The target is MORN repeat-containing protein 2, or possibly one domain of it. Its binding site lies mostly on strands and mixes aromatic and aliphatic side chains with several basic ones.

Target sequence: MSEESGLSDEGPRKVSYIFPNGDSYEGESIKSESGVVMRSGPGTQISANGVVYTGDWQEDQMNGRGTVAYPSGAIYEGELKDNRYHGRGTYTFPDGSKYTGAFFNNRLEGEGTFTCPKGLVWTGDFHGKAALGLKLQHNF

Starting design, a 93-residue minibinder: SKRRALVIIYKDGEDEDDDDLENASVFVFEPESEEDPNVWVYTGPLPKGPITYKERAERFLNILRENFPDLDFSIEAVELGDGRVRYRVRRRQ

Predicted starting complex, target first:
Amino acid sequence: MSEESGLSDEGPRKVSYIFPNGDSYEGESIKSESGVVMRSGPGTQISANGVVYTGDWQEDQMNGRGTVAYPSGAIYEGELKDNRYHGRGTYTFPDGSKYTGAFFNNRLEGEGTFTCPKGLVWTGDFHGKAALGLKLQHNF
Amino acid sequence: SKRRALVIIYKDGEDEDDDDLENASVFVFEPESEEDPNVWVYTGPLPKGPITYKERAERFLNILRENFPDLDFSIEAVELGDGRVRYRVRRRQ
Repeated sequence: MSEESGLSDEGPRKVSYIFPNGDSYEGESIKSESGVVMRSGPGTQISANGVVYTGDWQEDQMNGRGTVAYPSGAIYEGELKDNRYHGRGTYTFPDGSKYTGAFFNNRLEGEGTFTCPKGLVWTGDFHGKAALGLKLQHNF
Repeated sequence: SKRRALVIIYKDGEDEDDDDLENASVFVFEPESEEDPNVWVYTGPLPKGPITYKERAERFLNILRENFPDLDFSIEAVELGDGRVRYRVRRRQ
């Protein structure tokens, strides 16, 4: 999506695109110094495989805050950096359980809480695919 | 509460190396007793699929070893009389 014209010297533009691979984007864009149009600012992308991202973009990457919804029913809501979960967020699994806490490059890393489908809340430190020593919080 | 849970997040299927959580299941293993912090049990629902309960136990163990390489774990999987399966994880001291 590159443009060359005097019309492209202005600030952010709202665009609606359908890419050759079937992805679609609706949201803000900018034009680089070289004339390349990039997703930047708020926008929504629907990927050909059904994944929907709504949130902040920086130069064609998911950066800032947003929501990723998957066909499985899984949902990520939180901070993203360079297309990865990074910072504070909540991942809701298809069965309705969820993790709220720290993420580092898509991994559960650090202090967080896990809420099972029945509503019990467990707190502790997560290490990618496992957590040891989680404490049950008293949920009334 | 003195209850200390062990949680495993894993996909039931072919091994995947990515950190994508899509289609992952979460298994909360609860303490067998309040007095032994090194033994946990899971008897809850299992994902439908072709893997055996013994193969699933081996996958759980592999995840624990990868995420806690300095700890020593074992796992036992036992069919109950009503058709359910109990997984019991022990951290050796």

All structures and outcomes here are model predictions, untested by experiment. Mutations are always in the binder, and the residues they are said to contact belong to the target.

Binder Val7, in the first strand, touches target Leu134 and shares a backbone hydrogen bond with Ala131. Does the variant with phenylalanine in place of Val7 bind less well than the starting design?

Prediction: No, about as well, and it is not kept. The ring adds contacts with target Leu108, Phe114, Phe126 and Ala130, but more contact brings no clear gain here.

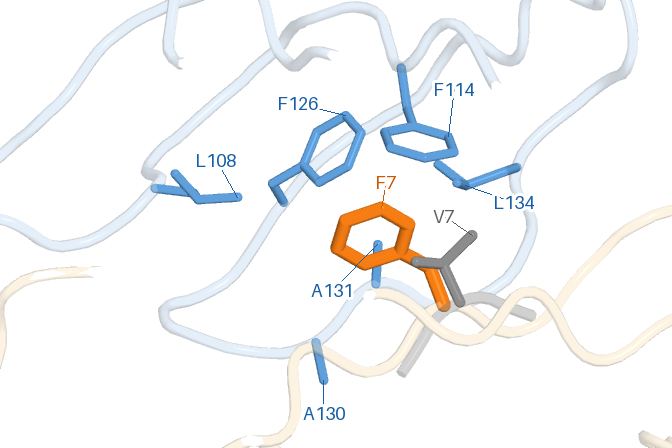
Phenylalanine (orange) in place of Val7 (gray), with target residues (blue) including Leu108, Phe114 and Phe126. Each close-up shows one of several predicted models, with close polar atoms joined by dashes; the text counts only contacts that most of the models share.

Binder Phe68, in a loop, rests against target His127, Ala130, Ala131 and Leu132. How is binding affected by leucine in place of Phe68?

Prediction: Positively, and this becomes the best design so far. Leucine touches only His127 and Ala130, while binder Asn67 gains a hydrogen bond to target Arg107. The smaller side chain may let its neighbors settle better.

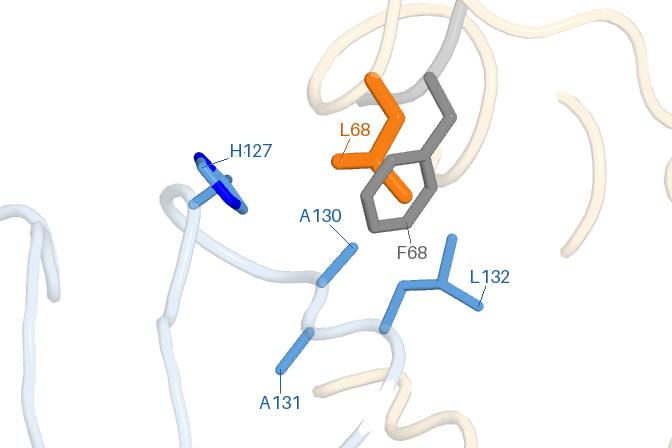
Leucine in place of Phe68, with target His127, Ala130, Ala131 and Leu132.

Binder loop residue Glu22 touches target Tyr70 and hydrogen-bonds to Ser72 and, through its backbone, Tyr91. Does leucine in place of Glu22 weaken or strengthen binding?

Prediction: Neither, so Glu22 stays. Leucine retains only the Tyr70 contact, suggesting those hydrogen bonds contribute little.

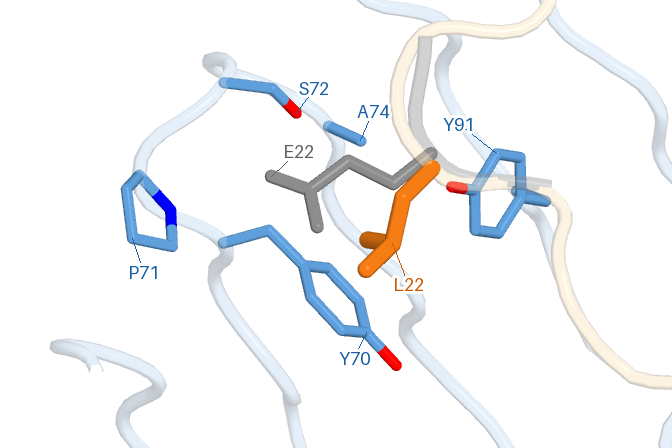
Leucine in place of Glu22, with target Tyr70, Ser72 and Tyr91.

Binder Ala5 touches target Trp122 and pairs with the backbone of Gly133 and Leu134. Binder Asp19 grazes Asn106 and Arg107, and helical Ile63 meets Lys129. How does a variant with phenylalanine in place of Ala5, glutamine in place of Asp19 and lysine in place of Ile63 fare against the best design so far?

Prediction: Far worse, and it is dropped. No reliable bound arrangement emerges. The ring might crowd the paired strands, or lysine might repel target Lys129, but neither effect is isolated.

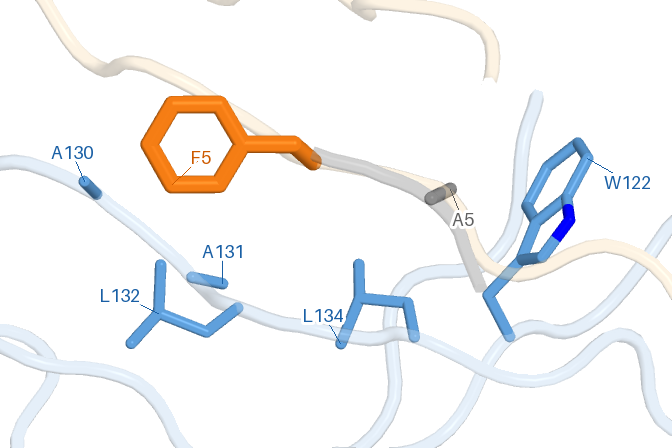
Phenylalanine in place of Ala5, with target Trp122, Leu132 and Leu134.

Binder Trp40, in the third strand, contacts target Leu132, while Ile63 meets Lys129 and Leu68 meets His127 and Ala130. How should a variant with tyrosine in place of Trp40, methionine in place of Ile63 and phenylalanine in place of Leu68 be ranked?

Prediction: Far below the best design so far. All three positions keep their partners, but binder Asn67 loses its hold on target Lys129. Undoing the helpful Leu68 mutation probably explains part of the drop.

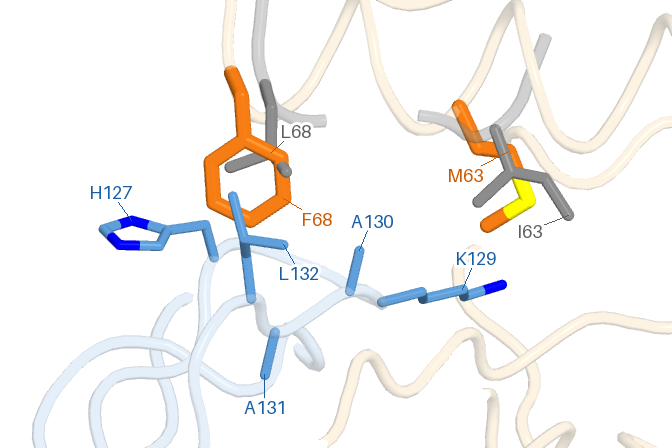
Phenylalanine in place of Leu68 and methionine in place of Ile63, with target His127, Lys129 and Leu132.

Binder Arg3 brushes target Leu134 and Lys135, Ile9 in the first strand contacts Phe93 and Lys129, and Glu22 meets Tyr70, Ser72 and Tyr91. With leucine in place of Arg3, lysine in place of Ile9 and leucine in place of Glu22, which way does binding move, if at all?

Prediction: Sharply downward, and the variant is dropped. No dependable complex emerges. Since Leu22 alone is harmless, a charge beside target Phe93 is a plausible cause, though Leu3 may contribute.

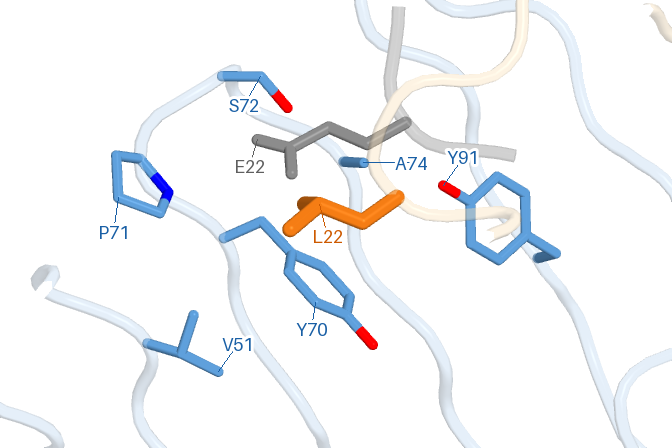
Leucine in place of Glu22, with target Val51, Tyr70, Ser72 and Tyr91.

The backbone of binder loop residue Asp18 hydrogen-bonds to target Lys129. Does the variant with asparagine in place of Asp18 bind less well?

Prediction: No, about as well, and Asp18 stays. The bond persists, as expected for one that does not use this side chain.

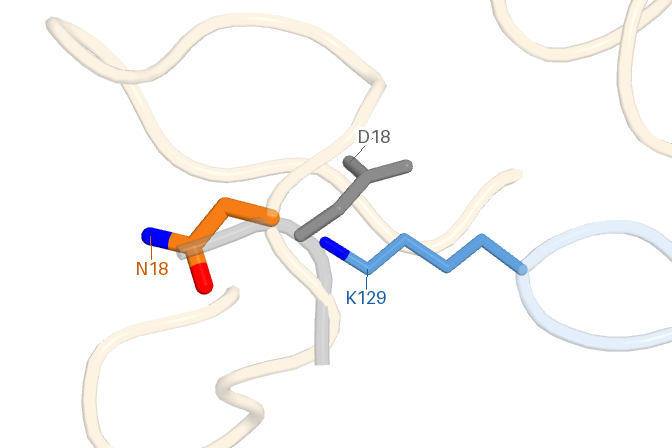
Asparagine in place of Asp18, with target Lys129.

Binder Leu6 lies against target Leu132, loop residue Leu21 against Tyr91 and Leu108, and second-strand Val28 against Phe114 and Trp122. How is binding affected by phenylalanine in place of Leu6, serine in place of Leu21 and isoleucine in place of Val28?

Prediction: Very negatively, so none is kept. The binder shifts: Phe6 meets Ala130 and Ala131, Ser21 hardly reaches Tyr91, and Ile28 has no lasting partner. Lost hydrophobic packing and a lost backbone bond to target Gly133 may share the blame.

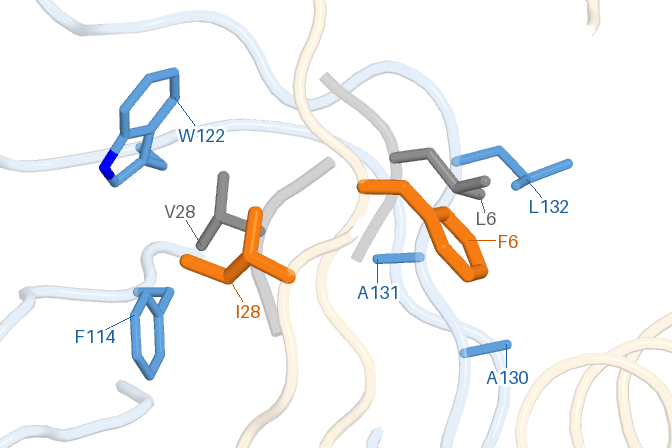
Phenylalanine in place of Leu6 and isoleucine in place of Val28, with target Phe114, Trp122 and Leu132.

Binder Val7 touches target Leu134, and Ile9 touches Phe93 and Lys129. Do phenylalanine in place of Val7 and leucine in place of Ile9 together weaken or strengthen binding?

Prediction: They strengthen it, and both are carried forward. The ring again reaches target Leu108, Phe114 and Phe126, while Leu9 keeps isoleucine's partners. Since Phe7 alone is neutral in the starting design, it may need leucine at position 9 or 68 to pay off.

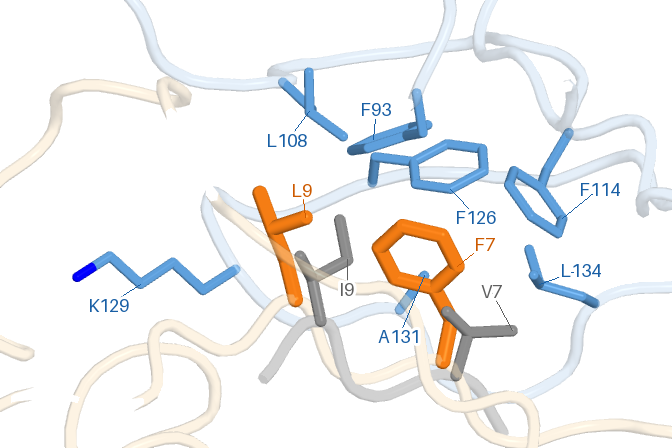
Phenylalanine in place of Val7 and leucine in place of Ile9, with target Phe93, Leu108, Phe114 and Phe126.

Binder loop residue Arg3 now skims target Trp122 and Leu134 through Leu136. How does the variant with serine in place of Arg3 fare?

Prediction: About equally, and Arg3 stays. Serine touches Trp122, and the long charged side chain appears dispensable.

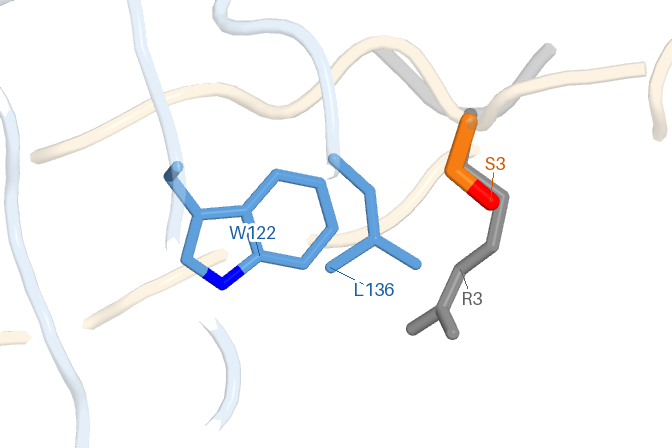
Serine in place of Arg3, with target Trp122 and Leu136.

Binder Leu6 contacts target Leu132, and Ile63 contacts Lys129. How should a variant with glycine in place of Leu6 and leucine in place of Ile63 be ranked?

Prediction: Far below the best design so far. Gly6 only grazes Ala131 and Leu132, and Leu63 makes no lasting contact. Glycine may also loosen the pairing strand, but the two mutations cannot be separated.

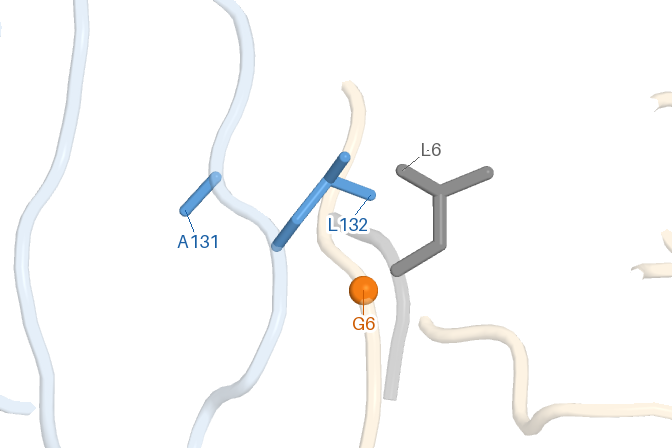
Glycine in place of Leu6, with target Ala131 and Leu132.

Binder Phe7 nestles among target Leu108, Phe114, Phe126, Ala130, Ala131 and Leu134. With valine in place of Phe7, which way does binding move, if at all?

Prediction: Downward, so Phe7 stays. Valine keeps only Leu134 and the backbone bond to Ala131, suggesting that the ring's packing does matter in this design.

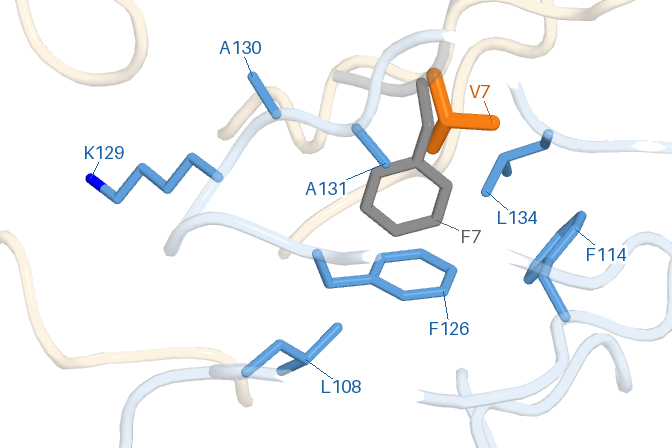
Valine in place of Phe7, with target Leu108, Phe114, Phe126 and Leu134.

Binder Leu21 touches target Tyr85 and Tyr91, while helical Asn67 hydrogen-bonds to Arg107 and the Lys129 backbone. Does a variant with valine in place of Leu21 and leucine in place of Asn67 bind less well?

Prediction: Yes, far less well, and it is dropped. Val21 adds contacts with Phe93, Leu108 and Asn106, but Leu67 merely rests on Lys129. Losing asparagine's hydrogen bonds is a likely cause, though it is not isolated.

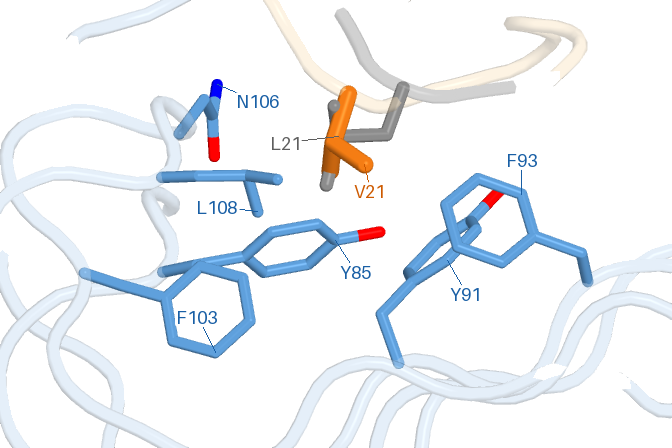
Valine in place of Leu21, with target Tyr85, Tyr91, Phe93 and Leu108.

Binder Asp19 brushes target Asn105, Asn106 and Arg107, and its loop neighbor Asp20 has no regular partner. How is binding affected by glutamate in place of Asp19 and tyrosine in place of Asp20?

Prediction: It isn't, really, and neither is kept. Glu19 forms a salt bridge with Arg84, while Tyr20 touches Asn106 and hydrogen-bonds to the Asn83 backbone. The new contacts do not explain the unchanged result.

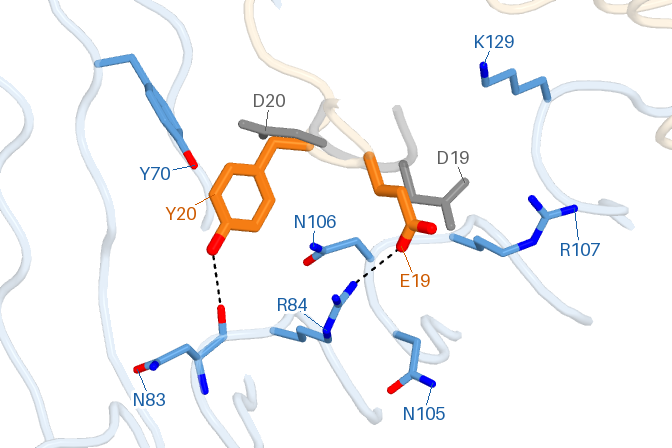
Glutamate in place of Asp19 and tyrosine in place of Asp20, with target Asn83, Arg84 and Asn106.

Binder Leu9 contacts target Phe93 and Lys129. Does phenylalanine in place of Leu9 weaken or strengthen binding?

Prediction: It weakens it, so Leu9 stays. The new ring reaches Leu108, Phe114 and Phe126, while binder Phe7 loses Leu108, Phe126 and Ala130. The two rings seem to compete for one pocket.

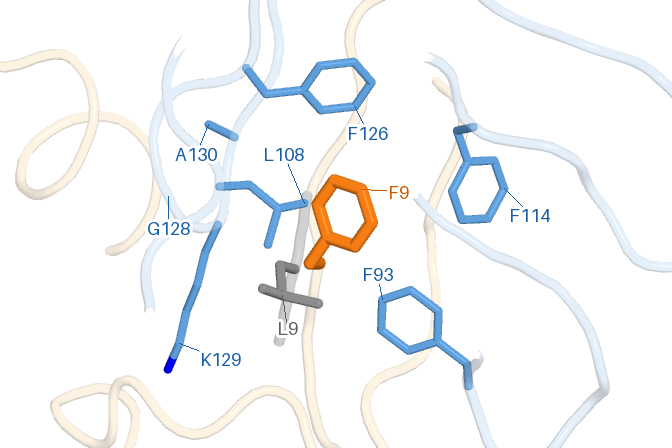
Phenylalanine in place of Leu9, with target Phe93, Leu108, Phe114 and Phe126.

Binder Glu22 touches target Tyr70, Trp40 touches Leu132, and helical Lys54 has no lasting target contact. How does a variant with lysine in place of Glu22, tyrosine in place of Trp40 and glutamate in place of Lys54 fare?

Prediction: Better, and all three are carried forward. Tyr40 keeps Leu132, while Lys22 and Glu54 have no regular partners. Binder Asp18 and Asp20 gain salt bridges to target Arg84 and Arg107, respectively, so a rearranged loop may be responsible. No single mutation can be credited.

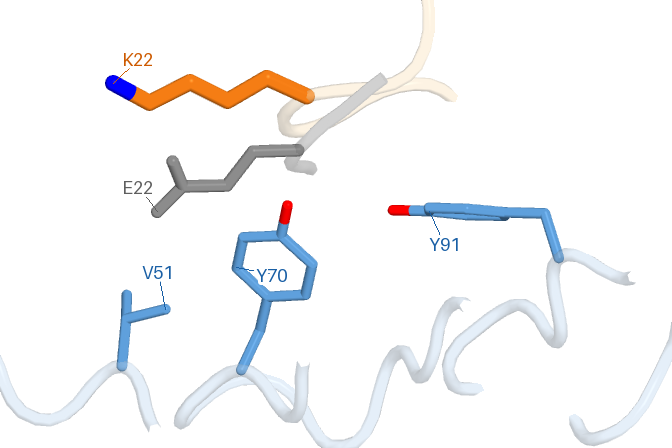
Lysine in place of Glu22, with target Val51, Tyr70 and Tyr91.

Binder Ser1, at the chain's tip, grazes target His138. How should the variant with glutamine in place of Ser1 be ranked?

Prediction: Level with the best design so far, and it is not kept. Glutamine finds no lasting partner, and the position probably lies too far out to matter.

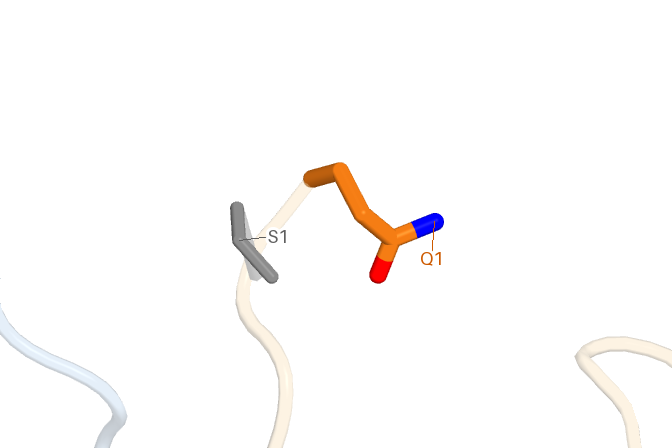
Glutamine in place of Ser1, with the old binder laid onto the new pose and no target residue near enough to draw.

The best design overall carries Phe7, Leu9, Lys22, Tyr40, Glu54 and Leu68. It is predicted to bind far better than the starting design, through a confidently modelled interface.

Final design: SKRRALFILYKDGEDEDDDDLKNASVFVFEPESEEDPNVYVYTGPLPKGPITYEERAERFLNILRENLPDLDFSIEAVELGDGRVRYRVRRRQ

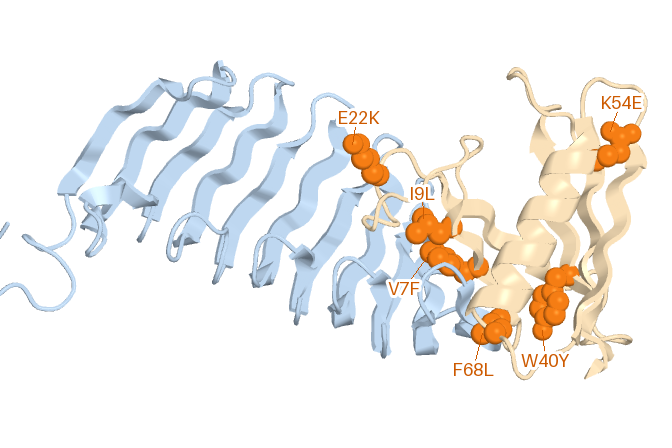
The final complex, with the target pale blue, the binder pale orange and side chains that differ from the start as orange spheres.

The predictions favor a binder whose first strand pairs with the target backbone between Lys129 and Leu134, using binder positions 5, 7 and 9. They favor an aromatic ring at position 7, among target Leu108, Phe114 and Phe126, alongside leucine rather than a second ring at position 9. Leucine also beats phenylalanine at position 68.

Evidence from combined mutations is less certain. It supports keeping binder Ala5 small, Leu6, Leu21, Val28 and Ile63 as hydrophobic contacts, and Asn67 as a hydrogen-bonding partner, with acidic loop residues facing target Arg84 and Arg107. It argues against lysine at positions 9 or 63, glycine or phenylalanine at 6, and serine at 21. Positions 1, 3 and 22 appear tolerant, and extra contacts alone do not guarantee better predicted binding.